User: The target is a bacterial sensory transduction regulator from Actinomycetaceae: MSVTTTDPVTIDRIARALEDMGVFPFISSKDQVAALLPNRTIRFIVPPTSPAQGVVDYPRFFHPSHQQALLETMRTLNASTYVPKATTYTSEQGMIGIRLFHCFNWVAGATHEQLAEEVQQFVLASIAVQNRLDQMYVDPWTKEASNA

The starting design is a 93-residue minibinder: SQKARVKRRARRHIRRARRLIGQLEDALEEFDASQEVQIGVAYYLIPLLEFLLDILDVTAESDNLDRAELNLDYLRKYLDYLARRTNSVITGN

A model of the two together, with the target as the first chain:
């Protein structure tokens, strides 16, 4: 028998992994736990019949004039990082949003160490990508948007 | 009792979150802010507050009452943050 045993990944195990890295977890349903930080929302979703996912919605939208720049930025980020994957999507009004995500391979479970590492990786990497996006694109909510 | 206190605190937070949602919904009809800001309110900030309502429902029914009170303490601080963000959006500051 292996020295390391995999166990089913549950919302409670993910919440424990967040706590162990110093991030307070909020369980919102039987299938979802979140880390709620100022200007950052990081969610873990473990549906009964689909792969588990980490999901981040970047907390702003962009005018369509940024579309080509954002597409190139997403291509560059995705070429140099494995976790998270970055995508754009379009609102009904034609504005552009950004989503970061990762599909976890936990269908056969995960060891304690694997779970801790993968949760930590997603949290830290998604924050780093959002910080990079904040630096690359002027935020219309700040006074810097028009006066720089 | 502790259980009654947890439910009262959760209901207070729920009412606060609902008031913020209502303020943001009212503001969307009268906004002169950019379309990017209006969409951020409608598709990020309001859904985030609705997500907090789900968390508060789970917390109100928790069997672990000490954990529930800790959750409510953190949620109060996060609601303070969202209230400041809501006021900034409405006033343009």
């Amino acid at each position: 028998m292996s020295v390391t045993t995999t166990d089913p990944v549950t919302i409670d195990r993910i919440a424990r992994a967040l706590e162990d890295m110093g991030v307070f977890p909020f369980i919102s349903s039987k299938d979802q736990v979140a880390a709620l930080l100022p200007n950052r929302t990081i969610r873990f979703i473990v549906p009964p019949t689909s792969p588990a996912q980490g999901v981040v919605d970047y907390p702003r939208f962009f005018h369509p004039s940024h579309q080509q720049a954002l597409l190139e930025t997403m291509r560059t980020l995705n070429a140099s990082t494995y976790v998270p994957k970055a995508t754009t999507y379009t609102s009904e009004q034609g504005m552009i949003g950004i989503r970061l995500f990762h599909c976890f391979n936990w269908v056969a479970g995960a060891t304690h160490e694997q779970l801790a590492e993968e949760v930590q990786q997603f949290v830290l990497a998604s924050i780093a990508v959002q910080n990079r996006l904040d630096q690359m694109y002027v935020d219309p909510w700040t006074k810097e948007a028009s006066n720089a | 009792s502790q259980k009654a206190r947890v439910k009262r605190r959760a209901r207070r937070h729920i009412r606060r979150a609902r008031r913020l949602i209502g303020q943001l919904e009212d503001a969307l009809e009268e906004f002169d802010a950019s379309q990017e800001v209006q969409i951020g309110v409608a598709y990020y900030l309001i859904p985030l507050l609705e997500f907090l309502l789900d968390i508060l429902d789970v917390t109100a029914e928790s069997d672990n009452l000490d954990r529930a009170e800790l959750n409510l303490d953190y949620l109060r601080k996060y609601l303070d943050y969202l209230a400041r963000r809501t006021n900034s959006v409405i006033t343009g500051n």

Where does it sit?

Expert: Its second and third helices lie across the target's strands around F26 and L36, reaching loops that carry F24, F61 and W141. All structures here are predicted, and the binding outcomes are computed from them, not measured.

User: What's the effect on binding of swapping the binder's I to V at position 55 and R to D at position 85?

Expert: Strongly negative, by prediction. In helix 2, the smaller V55 still meets target F26 and S28. In helix 3, D85 loses arginine's hydrogen bond to target N39, and binder Y81 loses its bond to that residue's backbone. These losses may explain the drop, but neither swap is isolated.

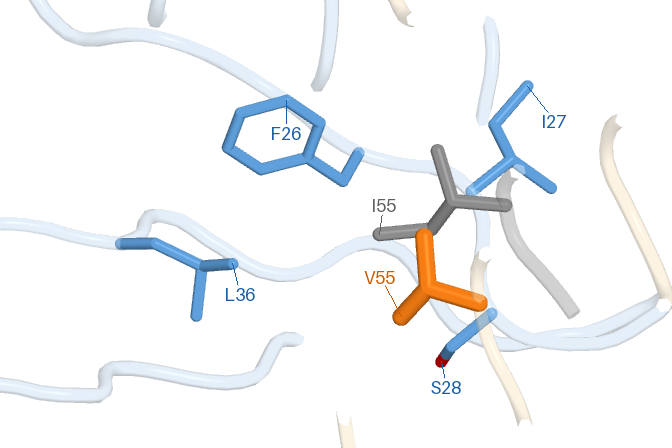
I to V at position 55, with the old side chain gray, the new one orange, and target F26, I27, S28 and L36 blue. Dashes in these pictures mark polar contacts in a single prediction; the text follows the consensus of the predictions, so the two can differ.

User: Does V to R at position 89 make the binder stickier?

Expert: No, it is predicted to be about equally sticky, so the start stays. Either side chain rests against target W141, suggesting that arginine's hydrocarbon stem can stand in for valine.

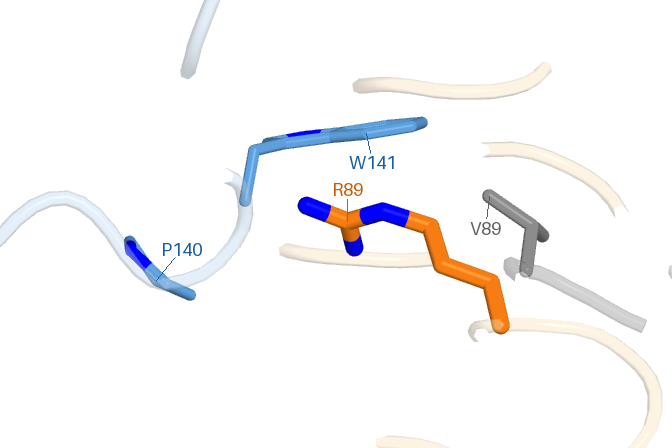
V to R at position 89, beside target P140 and W141.

User: With L to V at position 48 and D to H at position 54, does the binder become less sticky?

Expert: No, it becomes much stickier in the model, and both swaps enter the best design so far. Binder D54 has no stable partner, whereas H54 lies against target S28 and hydrogen-bonds to its backbone. Position 48 only grazes the target either way. Farther along helix 2, binder G40 gains a backbone bond with target F61. The histidine looks important, though the gain belongs to the pair.

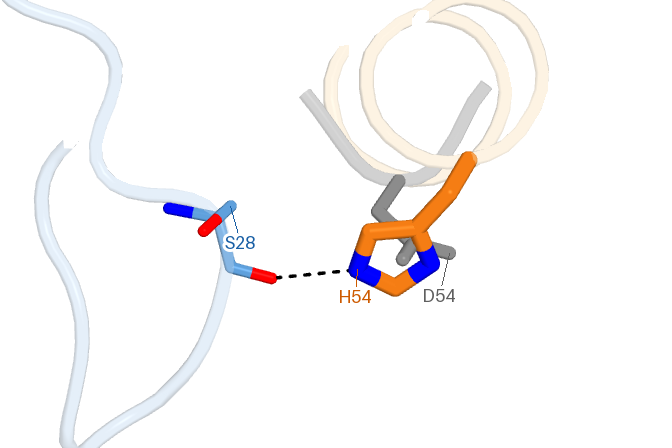
D to H at position 54, beside target S28.

User: Is the variant with H to D at position 54 and N to D at position 87 a stronger binder?

Expert: No, its predicted binding is far weaker. D54 gives up the bond to target S28, and binder G40 loses its bond with target F61. Position 87 makes no lasting contact in either form. This again points to H54, although the added negative charge at 87 could contribute.

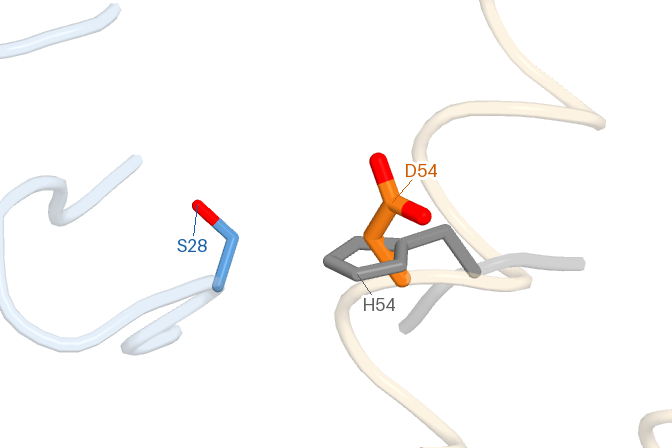
H to D at position 54, beside target S28.

User: What's the effect of Y to G at position 44 with F to L at position 51?

Expert: Strongly negative, as modelled. Before this step, binder Y44 hydrogen-bonds to target T41 and lies along Y58 through F61, while binder F51 covers target S28, A34 and L36. The variant cannot be placed reliably, so its contacts cannot show which swap matters.

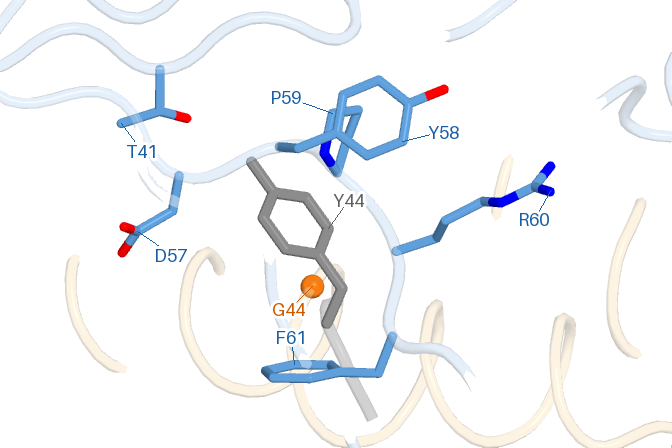
Y to G at position 44, overlaid on the earlier pose near target T41 and D57 through F61.

User: Do Y to L at position 44 and R to L at position 85 make it stickier?

Expert: No, it is expected to be far less sticky, and its placement is uncertain. Leucine can supply neither Y44's hydrogen bond to target T41 nor the salt bridge R85 now makes with target D139. Either loss might contribute.

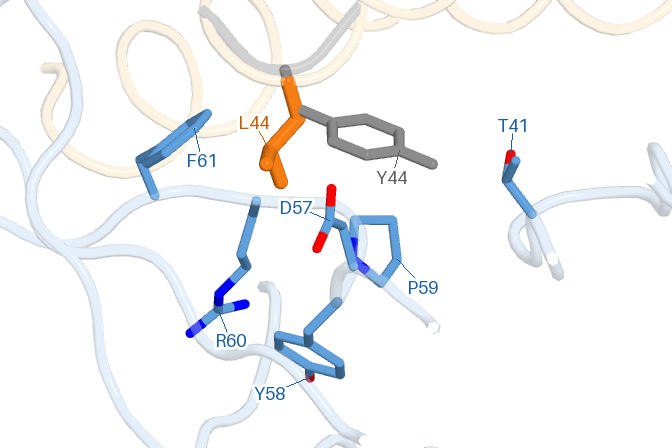
Y to L at position 44, overlaid on the earlier pose near target T41 and D57 through F61.

User: With F to L at position 51 alone, does it become less sticky?

Expert: Yes, less sticky by prediction. Leucine only brushes target S28, A34 and L36, and binder H54 loses its bond to target S28. The broad aromatic ring probably covers this strand surface better and steadies the nearby histidine.

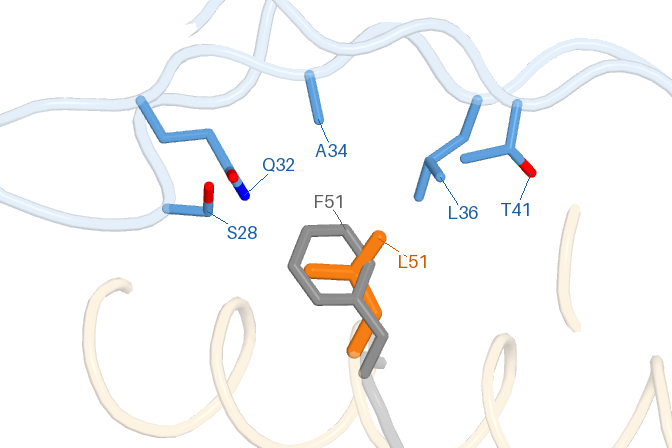
F to L at position 51, among target S28, Q32, A34, L36 and T41.

User: Is the variant with E to L at position 36 and Y to F at position 78 a stronger binder?

Expert: No, it is computed to be far weaker, with no dependable bound arrangement. Binder E36 hydrogen-bonds to target H66 and the H63 backbone, and binder Y78 to the target's L37 backbone. Both swaps remove polar groups, a plausible cause, but their effects cannot be separated.

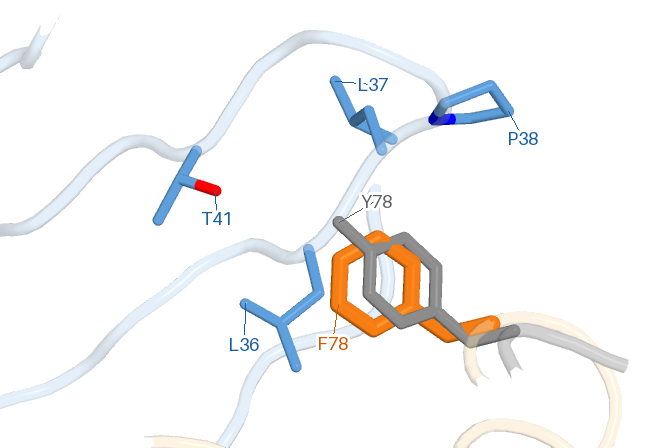
Y to F at position 78, overlaid on the earlier pose near target L36, L37, P38 and T41.

User: What's the effect of Y to G at position 44 alone?

Expert: Positive in the prediction, making this the best design so far. Glycine loses the bond to target T41 and hardly reaches P59 through F61. However, binder V41, F51 and R67 gain contacts with target R60, T41 and P25, respectively. Removing the ring may let the binder settle more snugly. Since the same swap fares badly alongside leucine at 51, the benefit may depend on F51.

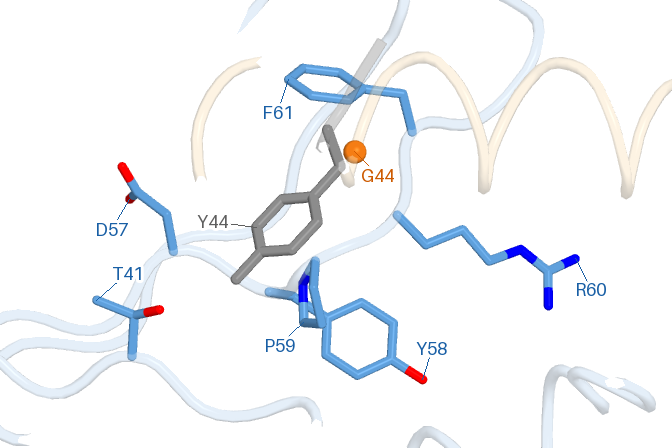
Y to G at position 44, near target T41 and D57 through F61.

User: Do I to M at position 39 and I to V at position 55 make it stickier?

Expert: No, much less sticky, as modelled. M39 reaches target F61, Q93 and M95, where isoleucine only skims M95. But V55 keeps target F26 while losing L36, and binder G40 loses its backbone bond with target F61. Valine at 55 appears in another unfavorable pair here, which is suggestive without isolating it.

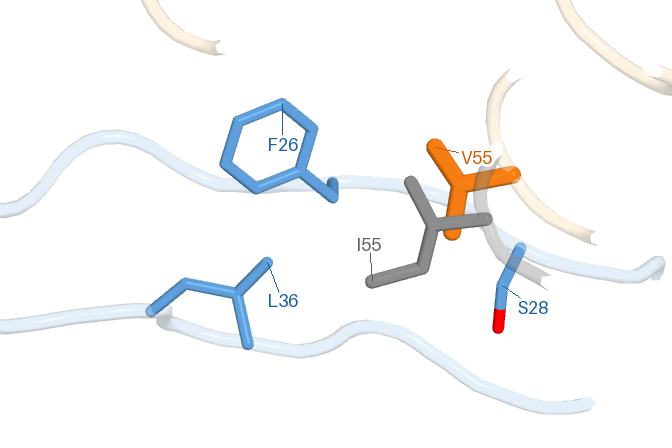
I to V at position 55, near target F26, S28 and L36.

User: With G to Y at position 44 and Y to P at position 78, does it become less sticky?

Expert: Yes, predicted stickiness falls sharply, and the binder shifts on the target. Y44 meets target P59, while P78 keeps target L36 but loses the contact and backbone bond with L37. Proline may distort helix 3, and restoring tyrosine undoes a favorable swap.

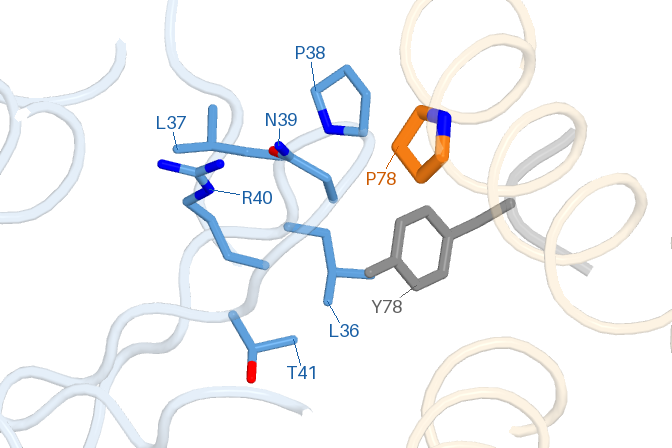
Y to P at position 78, near target L36 through T41.

User: Does V to I at position 37 give a stronger binder?

Expert: No, it is predicted to bind about as well, and is not kept. Both side chains lean on target W141, so the extra carbon apparently adds little.

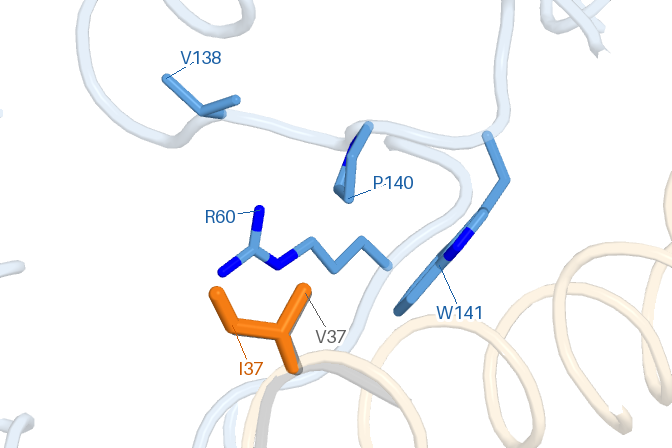
V to I at position 37, near target R60, V138, P140 and W141.

User: What's the effect of Y to V at position 43?

Expert: Neutral, as computed, so Y43 stays. Valine retains target F61 and M95 but loses Q93, while binder I39 picks up target M95. A smaller hydrophobic group seems sufficient here.

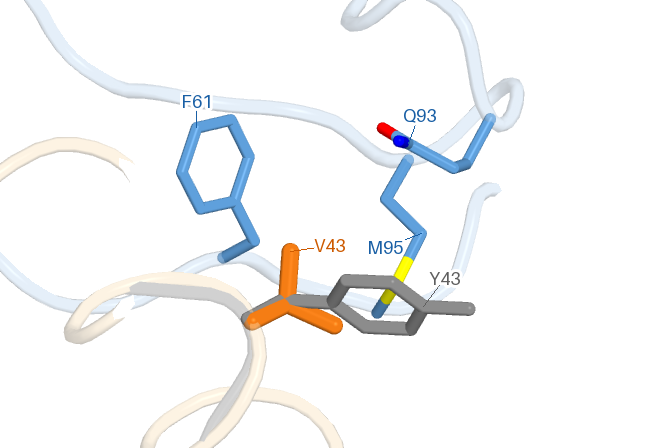
Y to V at position 43, near target F61, Q93 and M95.

User: Does N to W at position 71 make it stickier?

Expert: No, it is predicted to be far less sticky. Binder N71 nestles against target F24 and F26, and the variant has no trustworthy placement. Tryptophan is probably too bulky for that space, despite the aromatic neighbors.

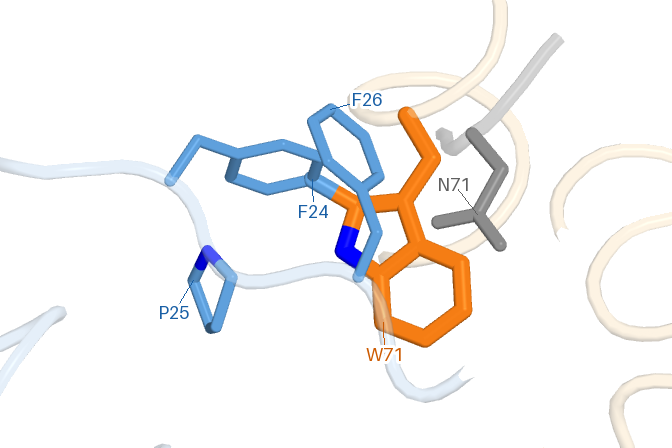
N to W at position 71, near target F24, P25 and F26.

User: With V to L at position 48 and G to M at position 92, does it become less sticky?

Expert: Yes, less sticky in the model. Position 48 remains marginal, while M92, in the binder's tail, settles against target W141, which glycine scarcely reaches. Elsewhere, binder V41 loses target R60 and binder R84 loses target A145, though other contacts form. These mixed changes do not clearly explain the drop.

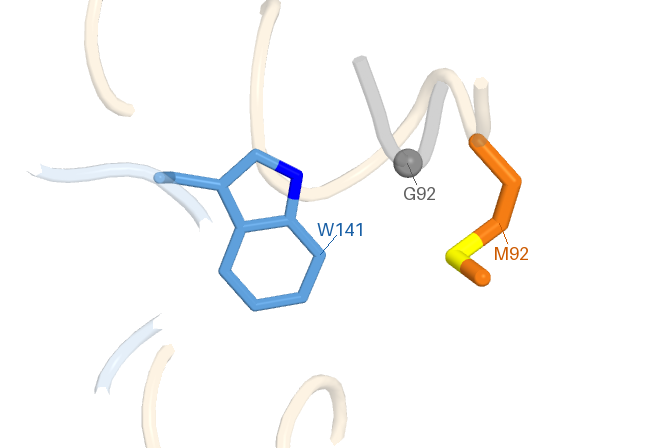
G to M at position 92, beside target W141.

User: Which design is best overall?

Expert: It carries L to V at position 48, D to H at position 54 and Y to G at position 44, and is predicted to bind far better than the start: SQKARVKRRARRHIRRARRLIGQLEDALEEFDASQEVQIGVAYGLIPVLEFLLHILDVTAESDNLDRAELNLDYLRKYLDYLARRTNSVITGN

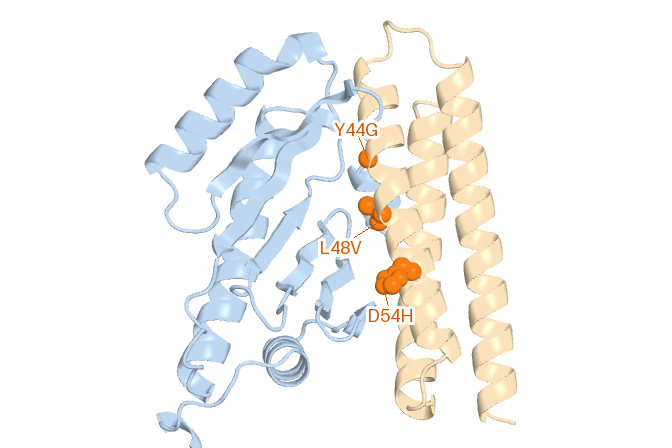
The final complex, with the target pale blue, the binder pale orange, and side chains that differ from the start as orange spheres.

User: What does this target want from a binder?

Expert: On binder helix 2, the predictions favor glycine at 44, an aromatic F51 against the target's strands, and H54 bonding to the target's S28 backbone, together with V48. On helix 3, they favor compact N71 beside target F24 and F26.

Paired swaps give less certain support for hydrophobic I55 and the polar bonds of binder E36, Y78 and R85. Binder positions 37, 43 and 89 tolerate the alternatives tried, which preserve contact with target W141 or F61.

The predictions argue against leucine at 51 and tryptophan at 71 and, more tentatively, against aspartate at 54, valine at 55, proline at 78 or removing those polar bonds.